Design review of a nanobody against a DUF5615 domain-containing protein

The target is a DUF5615 domain-containing protein from the Microgenomates group.
Target sequence: MSKKLKFIADESLEYSIVLWLRKLNYDVIAIAEDFPSLEDERVLEKATQETRIIITNDKDFGDLIFLKQLPHKGVVLLRFRTEVVKTKIKFLKSFLKNYSNKIINKFTVIDESKIRIRKSEDS
Starting nanobody, numbered sequentially along the chain: QVQLVESGGGSVQAGGSLRLSCAASGYTSNIAIMAWFRQAPGKGDERVAVIFTRSGLTNYADSVKGRFTISQDNAKNTVYLQMNSLKPEDTALYYCASFPSSSGSPRSVNWGQGTQVTVSS

Here is the predicted structure of the unmutated complex.
Amino acid sequence: MSKKLKFIADESLEYSIVLWLRKLNYDVIAIAEDFPSLEDERVLEKATQETRIIITNDKDFGDLIFLKQLPHKGVVLLRFRTEVVKTKIKFLKSFLKNYSNKIINKFTVIDESKIRIRKSEDS
Amino acid sequence: QVQLVESGGGSVQAGGSLRLSCAASGYTSNIAIMAWFRQAPGKGDERVAVIFTRSGLTNYADSVKGRFTISQDNAKNTVYLQMNSLKPEDTALYYCASFPSSSGSPRSVNWGQGTQVTVSS
Repeated sequence: MSKKLKFIADESLEYSIVLWLRKLNYDVIAIAEDFPSLEDERVLEKATQETRIIITNDKDFGDLIFLKQLPHKGVVLLRFRTEVVKTKIKFLKSFLKNYSNKIINKFTVIDESKIRIRKSEDS
Repeated sequence: QVQLVESGGGSVQAGGSLRLSCAASGYTSNIAIMAWFRQAPGKGDERVAVIFTRSGLTNYADSVKGRFTISQDNAKNTVYLQMNSLKPEDTALYYCASFPSSSGSPRSVNWGQGTQVTVSS
């Protein structure tokens, strides 16, 4: 692979996950670093303009995008029950190995038991 | 509160064009996103076009890309949907929505009542 995915992490995502993604040479913008308190619509706009996959723990932000069919270049919504970051990283490592080329422009929900990848439209 | 009023609907033959308008009034300073949706009989709502009002960035459903254009006139608080090369499957009630900034008030999504578009073959 000559080019890694680009991500934008909203303020809900644990900073140690941002650092871990960067150690894997992913291009990650962290809203908490450069744009603290940026409005949800501006995060979405920036992700769309820069072709970045949004990675977030914020179910309300994710549901708004999906249910109202707002534009995106990919969303990864984390729904882990655990708060242990090392455990989240273990699941994310396997996920990225197996699905990294399948999540562009998709709405993806990940928890400890399954990965659900959806198109933005209804069935 | 924001009130949205659509106009410009009607009947047209396949291949024709229509231009819809959505005029916003009331507390319009907090609008972050304007969108056009459509609902065909027996189907769910489909978002056909979006404009981010501050930047002018647009996005379209694949079903209308290249045929429909969303635009805005901020002086009139109005967004438009130019619909070209219309097909019978574009027949639907078209309505606009306004989405507020997450940092402002009021926080409600607002919907217009809609304008009917009918495309005959």
Structures and binding outcomes alike were computed from modelled complexes; nothing here was measured.

The first design carried R54S/S101L, one mutation in CDR2 and one in CDR3, and was predicted to be a stronger binder than the starting sequence. The binder's R54 had sat close to the target's R42, two positive charges side by side; S54 made only slight contact with the target's R42 and E45. S101 had hydrogen-bonded to the target's E41, whereas L101 lay against E39 and R42. Elsewhere, the binder's F99 gained contact with L64, while S102 lost its hydrogen bonds to D40 and E41. Relief of the arginine clash probably helped, but the two mutations were not separated. Both were kept, giving a new parent sequence.

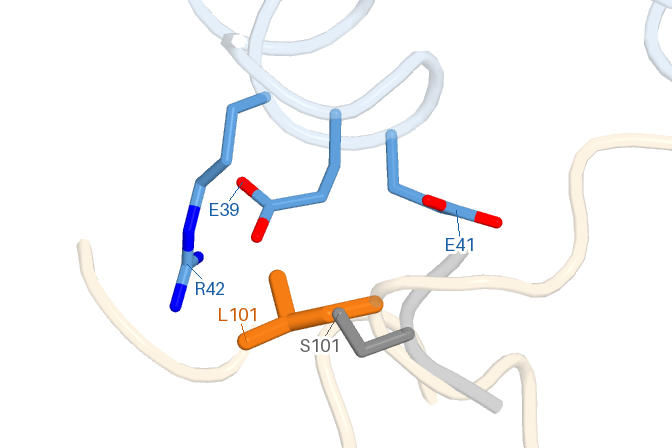
Close-up of S101L, with the old side chain gray, the new one orange and the target's E39, E41 and R42 blue. Here and below, any dashes link polar atoms that lie close in one sampled model; the text counts only contacts that most of the models share.

The next design combined L57I in CDR2 with S103K in CDR3. In silico, the L57I/S103K variant's affinity was on par with that of the parent sequence. The binder's L57 had rested on the target's T48, and I57 rested on Q49 instead, one greasy side chain standing in for another. S103 had hydrogen-bonded to the target's E41; K103 formed a salt bridge with E11 and touched S37. The new charge pair may have been offset by the lost hydrogen bond or by the change at position 57. Neither mutation was carried forward.

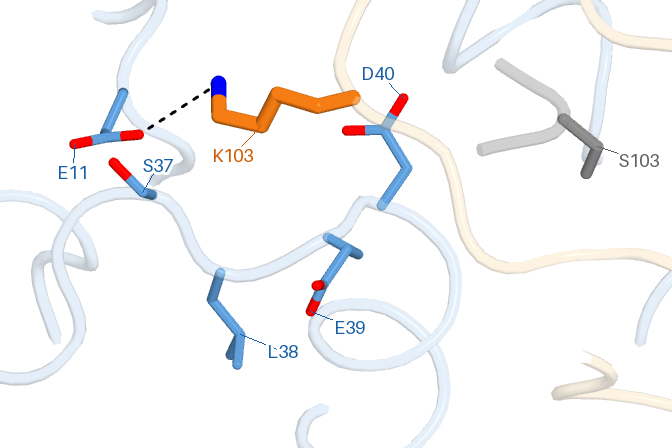
Close-up of S103K, with the old binder laid onto the new pose and the target's E11, S37, L38, E39 and D40 in blue.

G104A/P106D changed two neighboring parts of CDR3. Judged against the parent sequence, the variant's predicted hold on the target was much looser. The binder's G104 had lightly touched the target's D40, E41, D60 and F61, and P106 had packed against D63 and L64. Neither A104 nor D106 kept a lasting contact, and the binder's A32, D45 and F52 each lost one as well. An acid at 106 would face an already acidic stretch of the target, which may be why that packing was lost. The share due to G104A is unknown. The parent sequence stayed as it was.

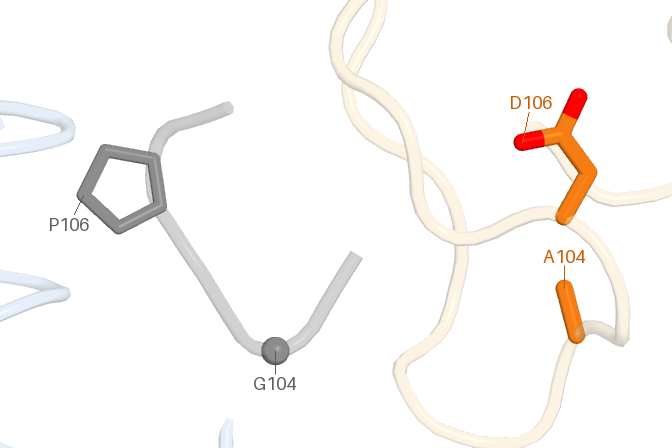
Close-up of P106D and G104A, with the old binder laid onto the new pose and no target residue close enough to be drawn.

S29Y/N59S/S103K placed one mutation in each CDR. With all three made, the binder was predicted to grip the target more tightly than the parent sequence did. Position 29 touched nothing on the target, either as serine or as tyrosine. At 59, asparagine had rested on the target's P71; the serine did so too and added a hydrogen bond to D122. K103 again paired with the target's E11 and touched S37. Opposite charges plausibly favored the lysine, yet S103K had brought no gain alongside L57I, so the improvement belongs to the set. All three mutations entered the new parent sequence.

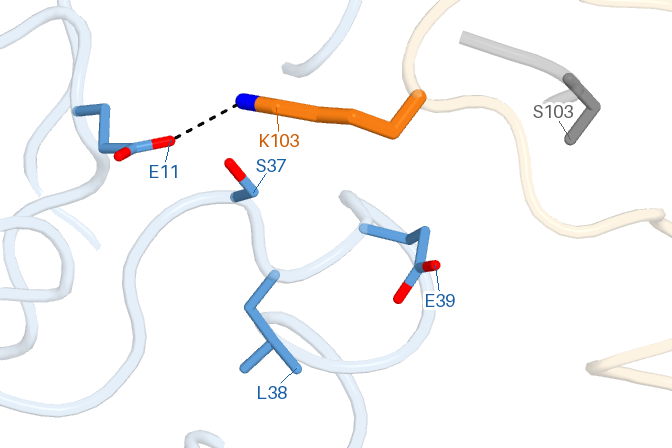
Close-up of S103K, with the old binder laid onto the new pose and the target's E11, S37, L38 and E39 in blue.

S54D/S102D put an acid into CDR2 and another into CDR3. The pair left the nanobody a far weaker predicted binder. D54 did form a salt bridge with the target's R42, but it also sat near E45, which carries the same negative charge. The binder's S102 had hydrogen-bonded to the target's E41 through both backbone and side chain, and D102 made no lasting contact. Repulsion between acids is a likely reason, though the two positions were not tested apart. Neither change was kept.

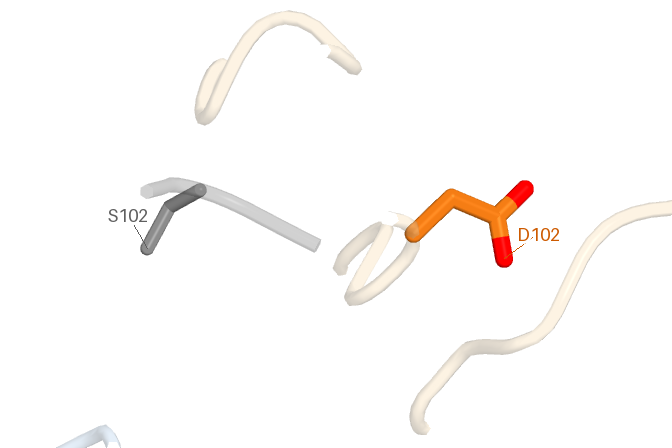
Close-up of S102D, with the old binder laid onto the new pose and no target residue close enough to be drawn.

S59D/L101I altered CDR2 and CDR3. In silico, the variant's affinity declined relative to the parent sequence. D59 still rested on the target's P71 but lost the hydrogen bond that S59 had made to D122, and the binder's R47 lost its salt bridge with that same aspartate. I101 kept the contacts of L101 with the target's E39 and R42. A second acid beside D122 may have disturbed that corner, although L101I cannot be cleared of blame. The parent sequence was retained.

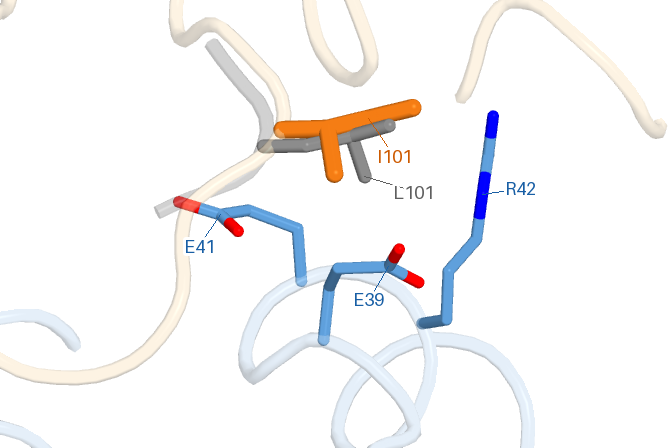
Close-up of L101I, with the old side chain gray, the new one orange and the target's E39, E41 and R42 blue.

S54G/S102K again touched CDR2 and CDR3. Judged against the parent sequence, the variant's hold on the target was predicted to be looser. G54 made the same slight contact with the target's R42 and E45 as S54 had. K102 kept the backbone hydrogen bond to the target's E41 but not the one from the side chain. The binder's R107 gained a salt bridge with E41, while K103 let go of S37. The missing side-chain hydrogen bond may have contributed, even though a lysine's charge should suit this acidic surface. Both mutations were dropped.

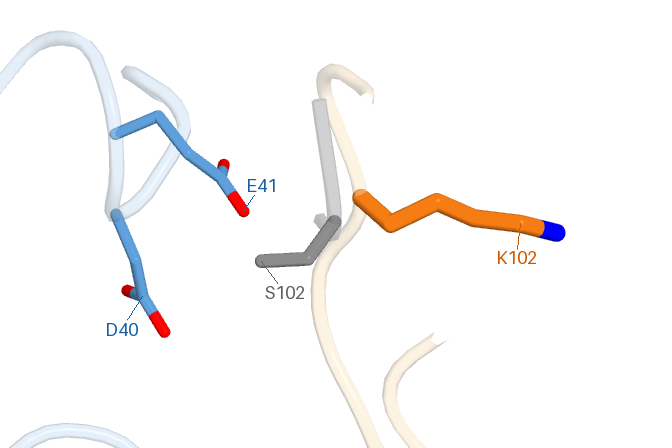
Close-up of S102K, with the old side chain gray, the new one orange and the target's D40 and E41 blue.

S54G/S59A/R107K made two changes in CDR2 and one in CDR3. Once they were in place, the binder was predicted to grip the target far more loosely than the parent sequence did. G54 changed little at its own site. A59 still lay on the target's P71 but lost the hydrogen bond to D122. The binder's R107 had formed a salt bridge with D40, hydrogen-bonded to the backbone of D60 and packed against D60 and L64; K107 held none of these. Positive charge alone apparently did not replace the arginine, though the three changes were tested only together. None was carried forward.

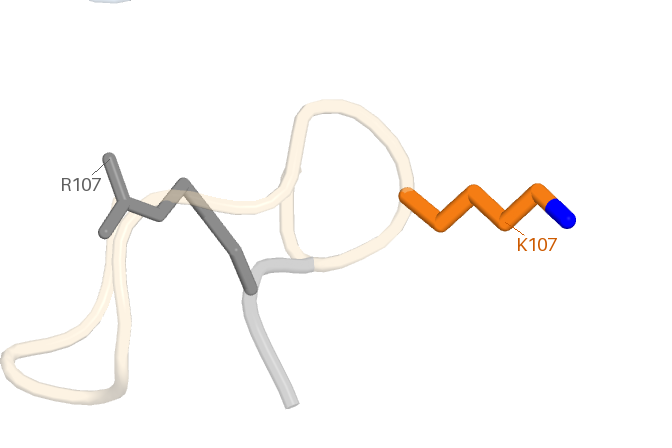
Close-up of R107K, with the old binder laid onto the new pose and no target residue close enough to be drawn.

P100E/S108G changed two CDR3 positions at the margin of the contact surface. The pair left the nanobody a stronger predicted binder. Position 100 only grazed the target's E41, as proline and as glutamate alike, and position 108 touched nothing before or after. Nearby, the binder's G104 gained a backbone hydrogen bond to the target's D40, while R107 lost its packing on D60. The contacts do not explain the gain, particularly as E100 lies near another acid. Both mutations were adopted, giving a new parent sequence.

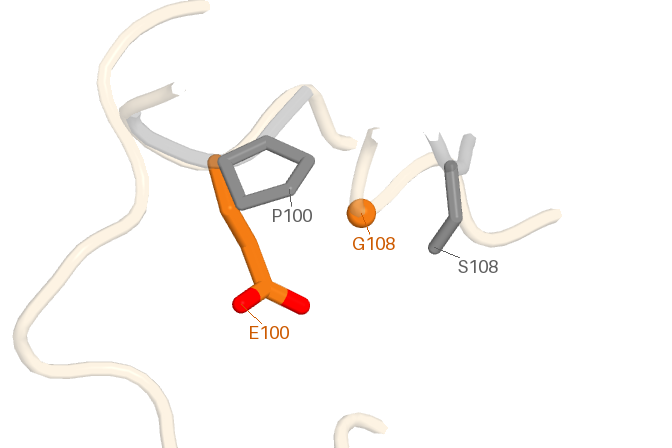
Close-up of P100E and S108G, with the old side chains gray, the new ones orange and no target residue close enough to be drawn.

V50L/K103Y enlarged a CDR2 side chain and replaced a charged CDR3 one. In silico, the variant's affinity declined sharply relative to the parent sequence. L50 kept contact with the target's P71 and added L70. K103 had paired with E11 and touched S37, whereas Y103 lay on E39. The binder's A32, F52 and D62 also lost contacts. Tyrosine cannot supply the lysine's positive charge, a plausible part of the loss, but V50L may share it. The parent sequence was unchanged.

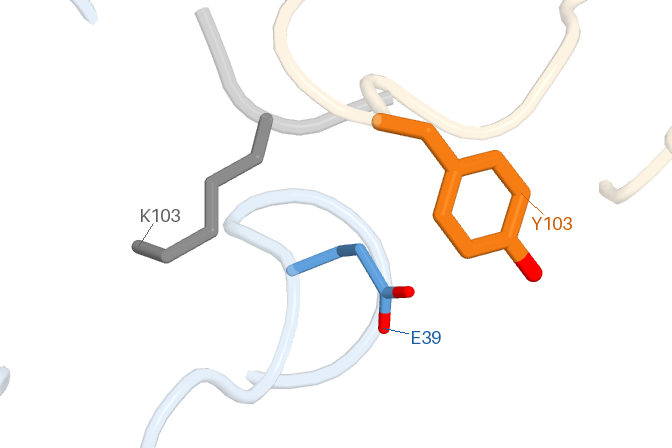
Close-up of K103Y, with the old binder laid onto the new pose and the target's E39 in blue.

V50I/S55T made two modest enlargements in CDR2. Judged against the parent sequence, the variant's predicted hold on the target was looser. I50 still rested on the target's P71, as V50 had. T55 kept both hydrogen bonds of S55 to the target's E45 and added packing against it. The only contact lost was that of the binder's I33 with L70. The direct contacts therefore do not account for the decline; slight crowding from the extra bulk is possible. Neither mutation was kept.

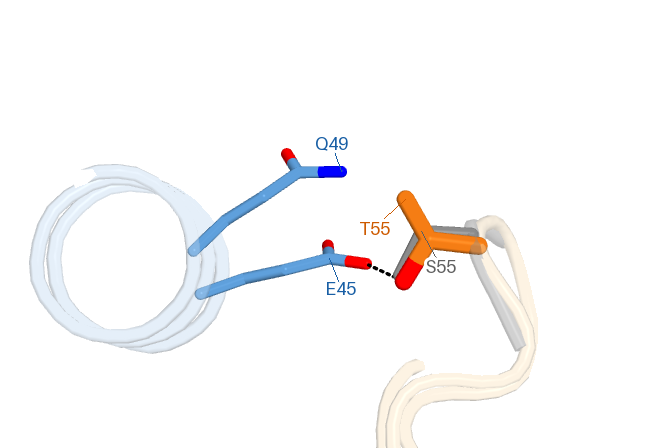
Close-up of S55T, with the old side chain gray, the new one orange and the target's E45 and Q49 blue.

A32G/L57R trimmed a CDR1 side chain and put a long charged one into CDR2. With both made, the binder was predicted to grip the target far more loosely than the parent sequence did. A32 had rested on the target's E41, and L57 on T48 and Q49. The modelled complex was too uncertain to show where G32 and R57 ended up. Losing the greasy leucine may have mattered, but the contacts cannot settle it. The parent sequence stood.

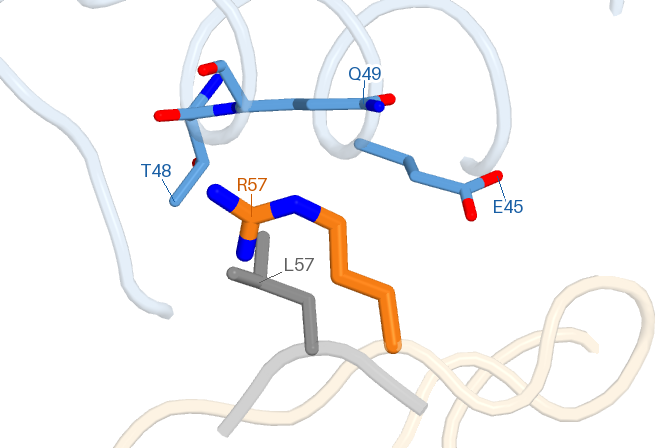
Close-up of L57R, with the old side chain gray, the new one orange and the target's E45, T48 and Q49 blue.

L101I/K103P altered two nearby CDR3 positions. The pair left the nanobody a far weaker predicted binder. I101 kept contact with the target's E39 but not R42, and P103 lost both the salt bridge to E11 and the contact with S37. The binder's S102 also lost its hydrogen bonds to D40 and E41. Proline has no charge to offer E11, which probably hurt, although L101I was present too. Neither mutation was carried forward.

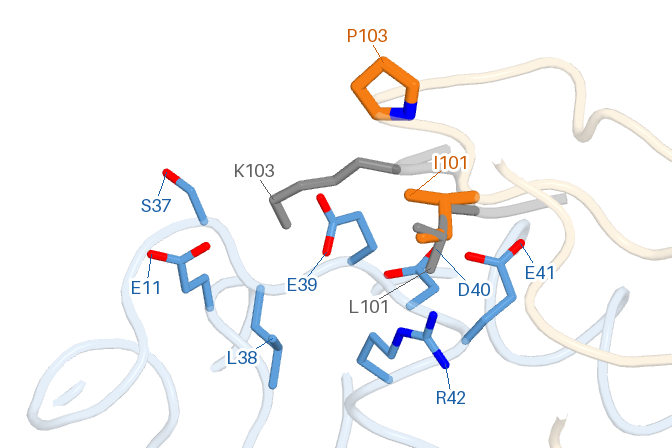
Close-up of L101I and K103P, with the old side chains gray, the new ones orange and the target's E11, S37, L38, E39, D40, E41 and R42 blue.

A32L/L101H enlarged CDR1 and made CDR3 more polar. In silico, the variant's affinity fell far below that of the parent sequence. L32 touched more of the target than A32 had, reaching E39 and R42 as well as E41. H101 kept E39 but lost R42, and backbone hydrogen bonds from the binder's S102 and G104 to D40 disappeared. The larger side chain at 32 may have shifted the loops, but its effect cannot be separated from that of the histidine. The parent sequence was retained.

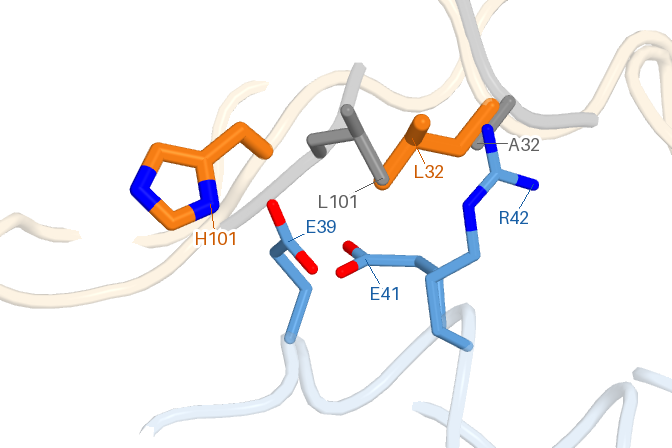
Close-up of A32L and L101H, with the old side chains gray, the new ones orange and the target's E39, E41 and R42 blue.

L57Q/R107F changed CDR2 and CDR3. Judged against the parent sequence, the variant's predicted hold on the target was much looser. Q57 kept the target's T48 but lost Q49. The binder's R107 had bridged to D40, hydrogen-bonded to the backbone of D60 and packed on L64; F107 made no lasting contact. An uncharged ring cannot pair with D40, a likely contributor alongside whatever L57Q cost. Both mutations were dropped.

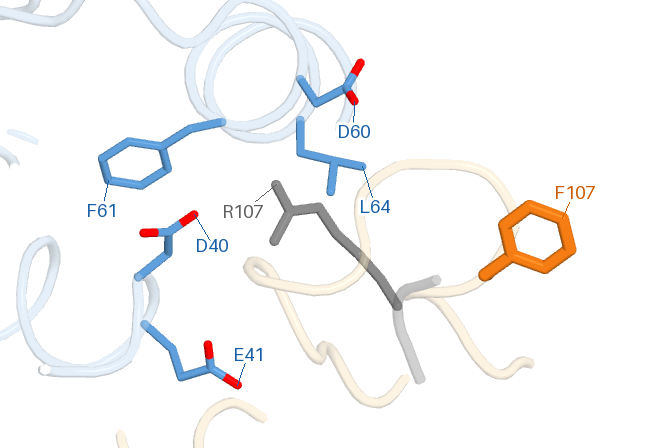
Close-up of R107F, with the old side chain gray, the new one orange and the target's D40, E41, D60, F61 and L64 blue.

F52D/R107N replaced a CDR2 aromatic and the same CDR3 arginine. With both made, the binder was predicted to grip the target far more loosely than the parent sequence did. F52 had packed against the target's L44, E45 and P71, and R107 had engaged D40, D60 and L64. The model gave no reliable placement for D52 or N107. An acid in place of a greasy ring, close to E45, was probably unfavorable, but the arginine changed at the same time. Neither mutation was kept.

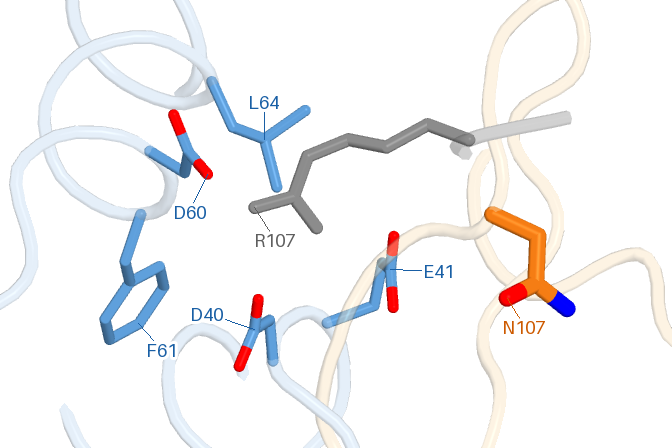
Close-up of R107N, with the variant laid onto the earlier design's pose and the target's D40, E41, D60, F61 and L64 in blue.

F99S/L101I changed two greasy CDR3 side chains. The pair left the nanobody a far weaker predicted binder. F99 had packed against the target's L64, K68 and L70, and L101 against E39 and R42; the variant's own contacts could not be read with confidence. Serine is too small and polar to replace the phenylalanine's packing, which is the likelier source of loss, though not an isolated one. The parent sequence was unchanged.

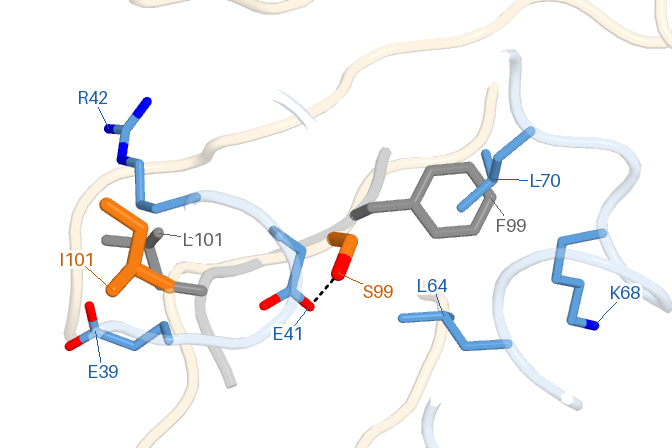
Close-up of L101I and F99S, with the old side chains gray, the new ones orange and the target's E39, E41, R42, L64, K68 and L70 blue.

A32K/S105P/R107V spread its mutations over CDR1 and CDR3. In silico, the variant's affinity declined sharply relative to the parent sequence. A32 had rested on the target's E41, S105 had only brushed D60, and R107 had held D40, D60 and L64. The modelled pose was again too uncertain to trace the replacements. Valine cannot make the arginine's charged contacts, a probable factor, but the three changes were not separated. None was carried forward.

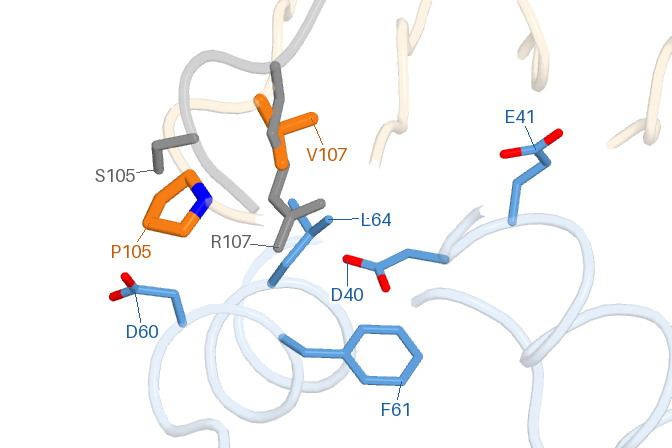
Close-up of R107V and S105P, with the old side chains gray, the new ones orange and the target's D40, E41, D60, F61 and L64 blue.

The best design overall was therefore the parent sequence established by P100E/S108G. It carried S29Y, R54S, N59S, P100E, S101L, S103K and S108G, and was predicted to bind far better than the starting nanobody.
Best sequence: QVQLVESGGGSVQAGGSLRLSCAASGYTYNIAIMAWFRQAPGKGDERVAVIFTSSGLTSYADSVKGRFTISQDNAKNTVYLQMNSLKPEDTALYYCASFELSKGSPRGVNWGQGTQVTVSS

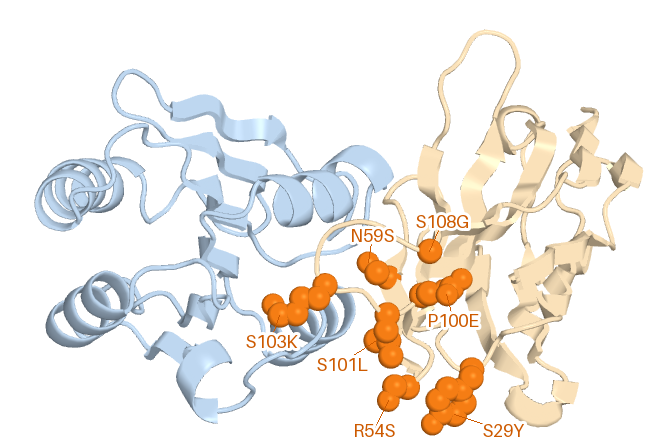
The whole final complex, with the target pale blue, the binder pale orange and the side chains that differ from the start shown as orange spheres.

The predictions favor a binder that sets positive charge against this target's acids and greasy side chains against its few hydrophobic patches. Arginine at 107 has the most consistent support: lysine, phenylalanine, asparagine and valine all came out far worse there, albeit always with other changes. Lysine at 103 suits the target's E11, and tyrosine and proline fared badly in its place, but its own benefit was never isolated. Phenylalanines at 52 and 99 cover L44, P71, L64 and L70, and the single polar replacement tried at each accompanied a large loss. Leucine at 101 seems preferable to isoleucine or histidine, and a greasy side chain at 57 to arginine or glutamine, with the same reservation about paired changes.

Small residues appear to suit the tighter places: alanine at 32, valine at 50, and serine at 54, 55, 59 and 102. Larger or charged replacements there came with losses, as did glycine at 32 and 54 and alanine at 59. The predictions advise particularly against new acids at 54, 59, 102 and 106, close to the target's own acids. E100 shows that this is not absolute at the margin, where the reason for the gain remains unexplained.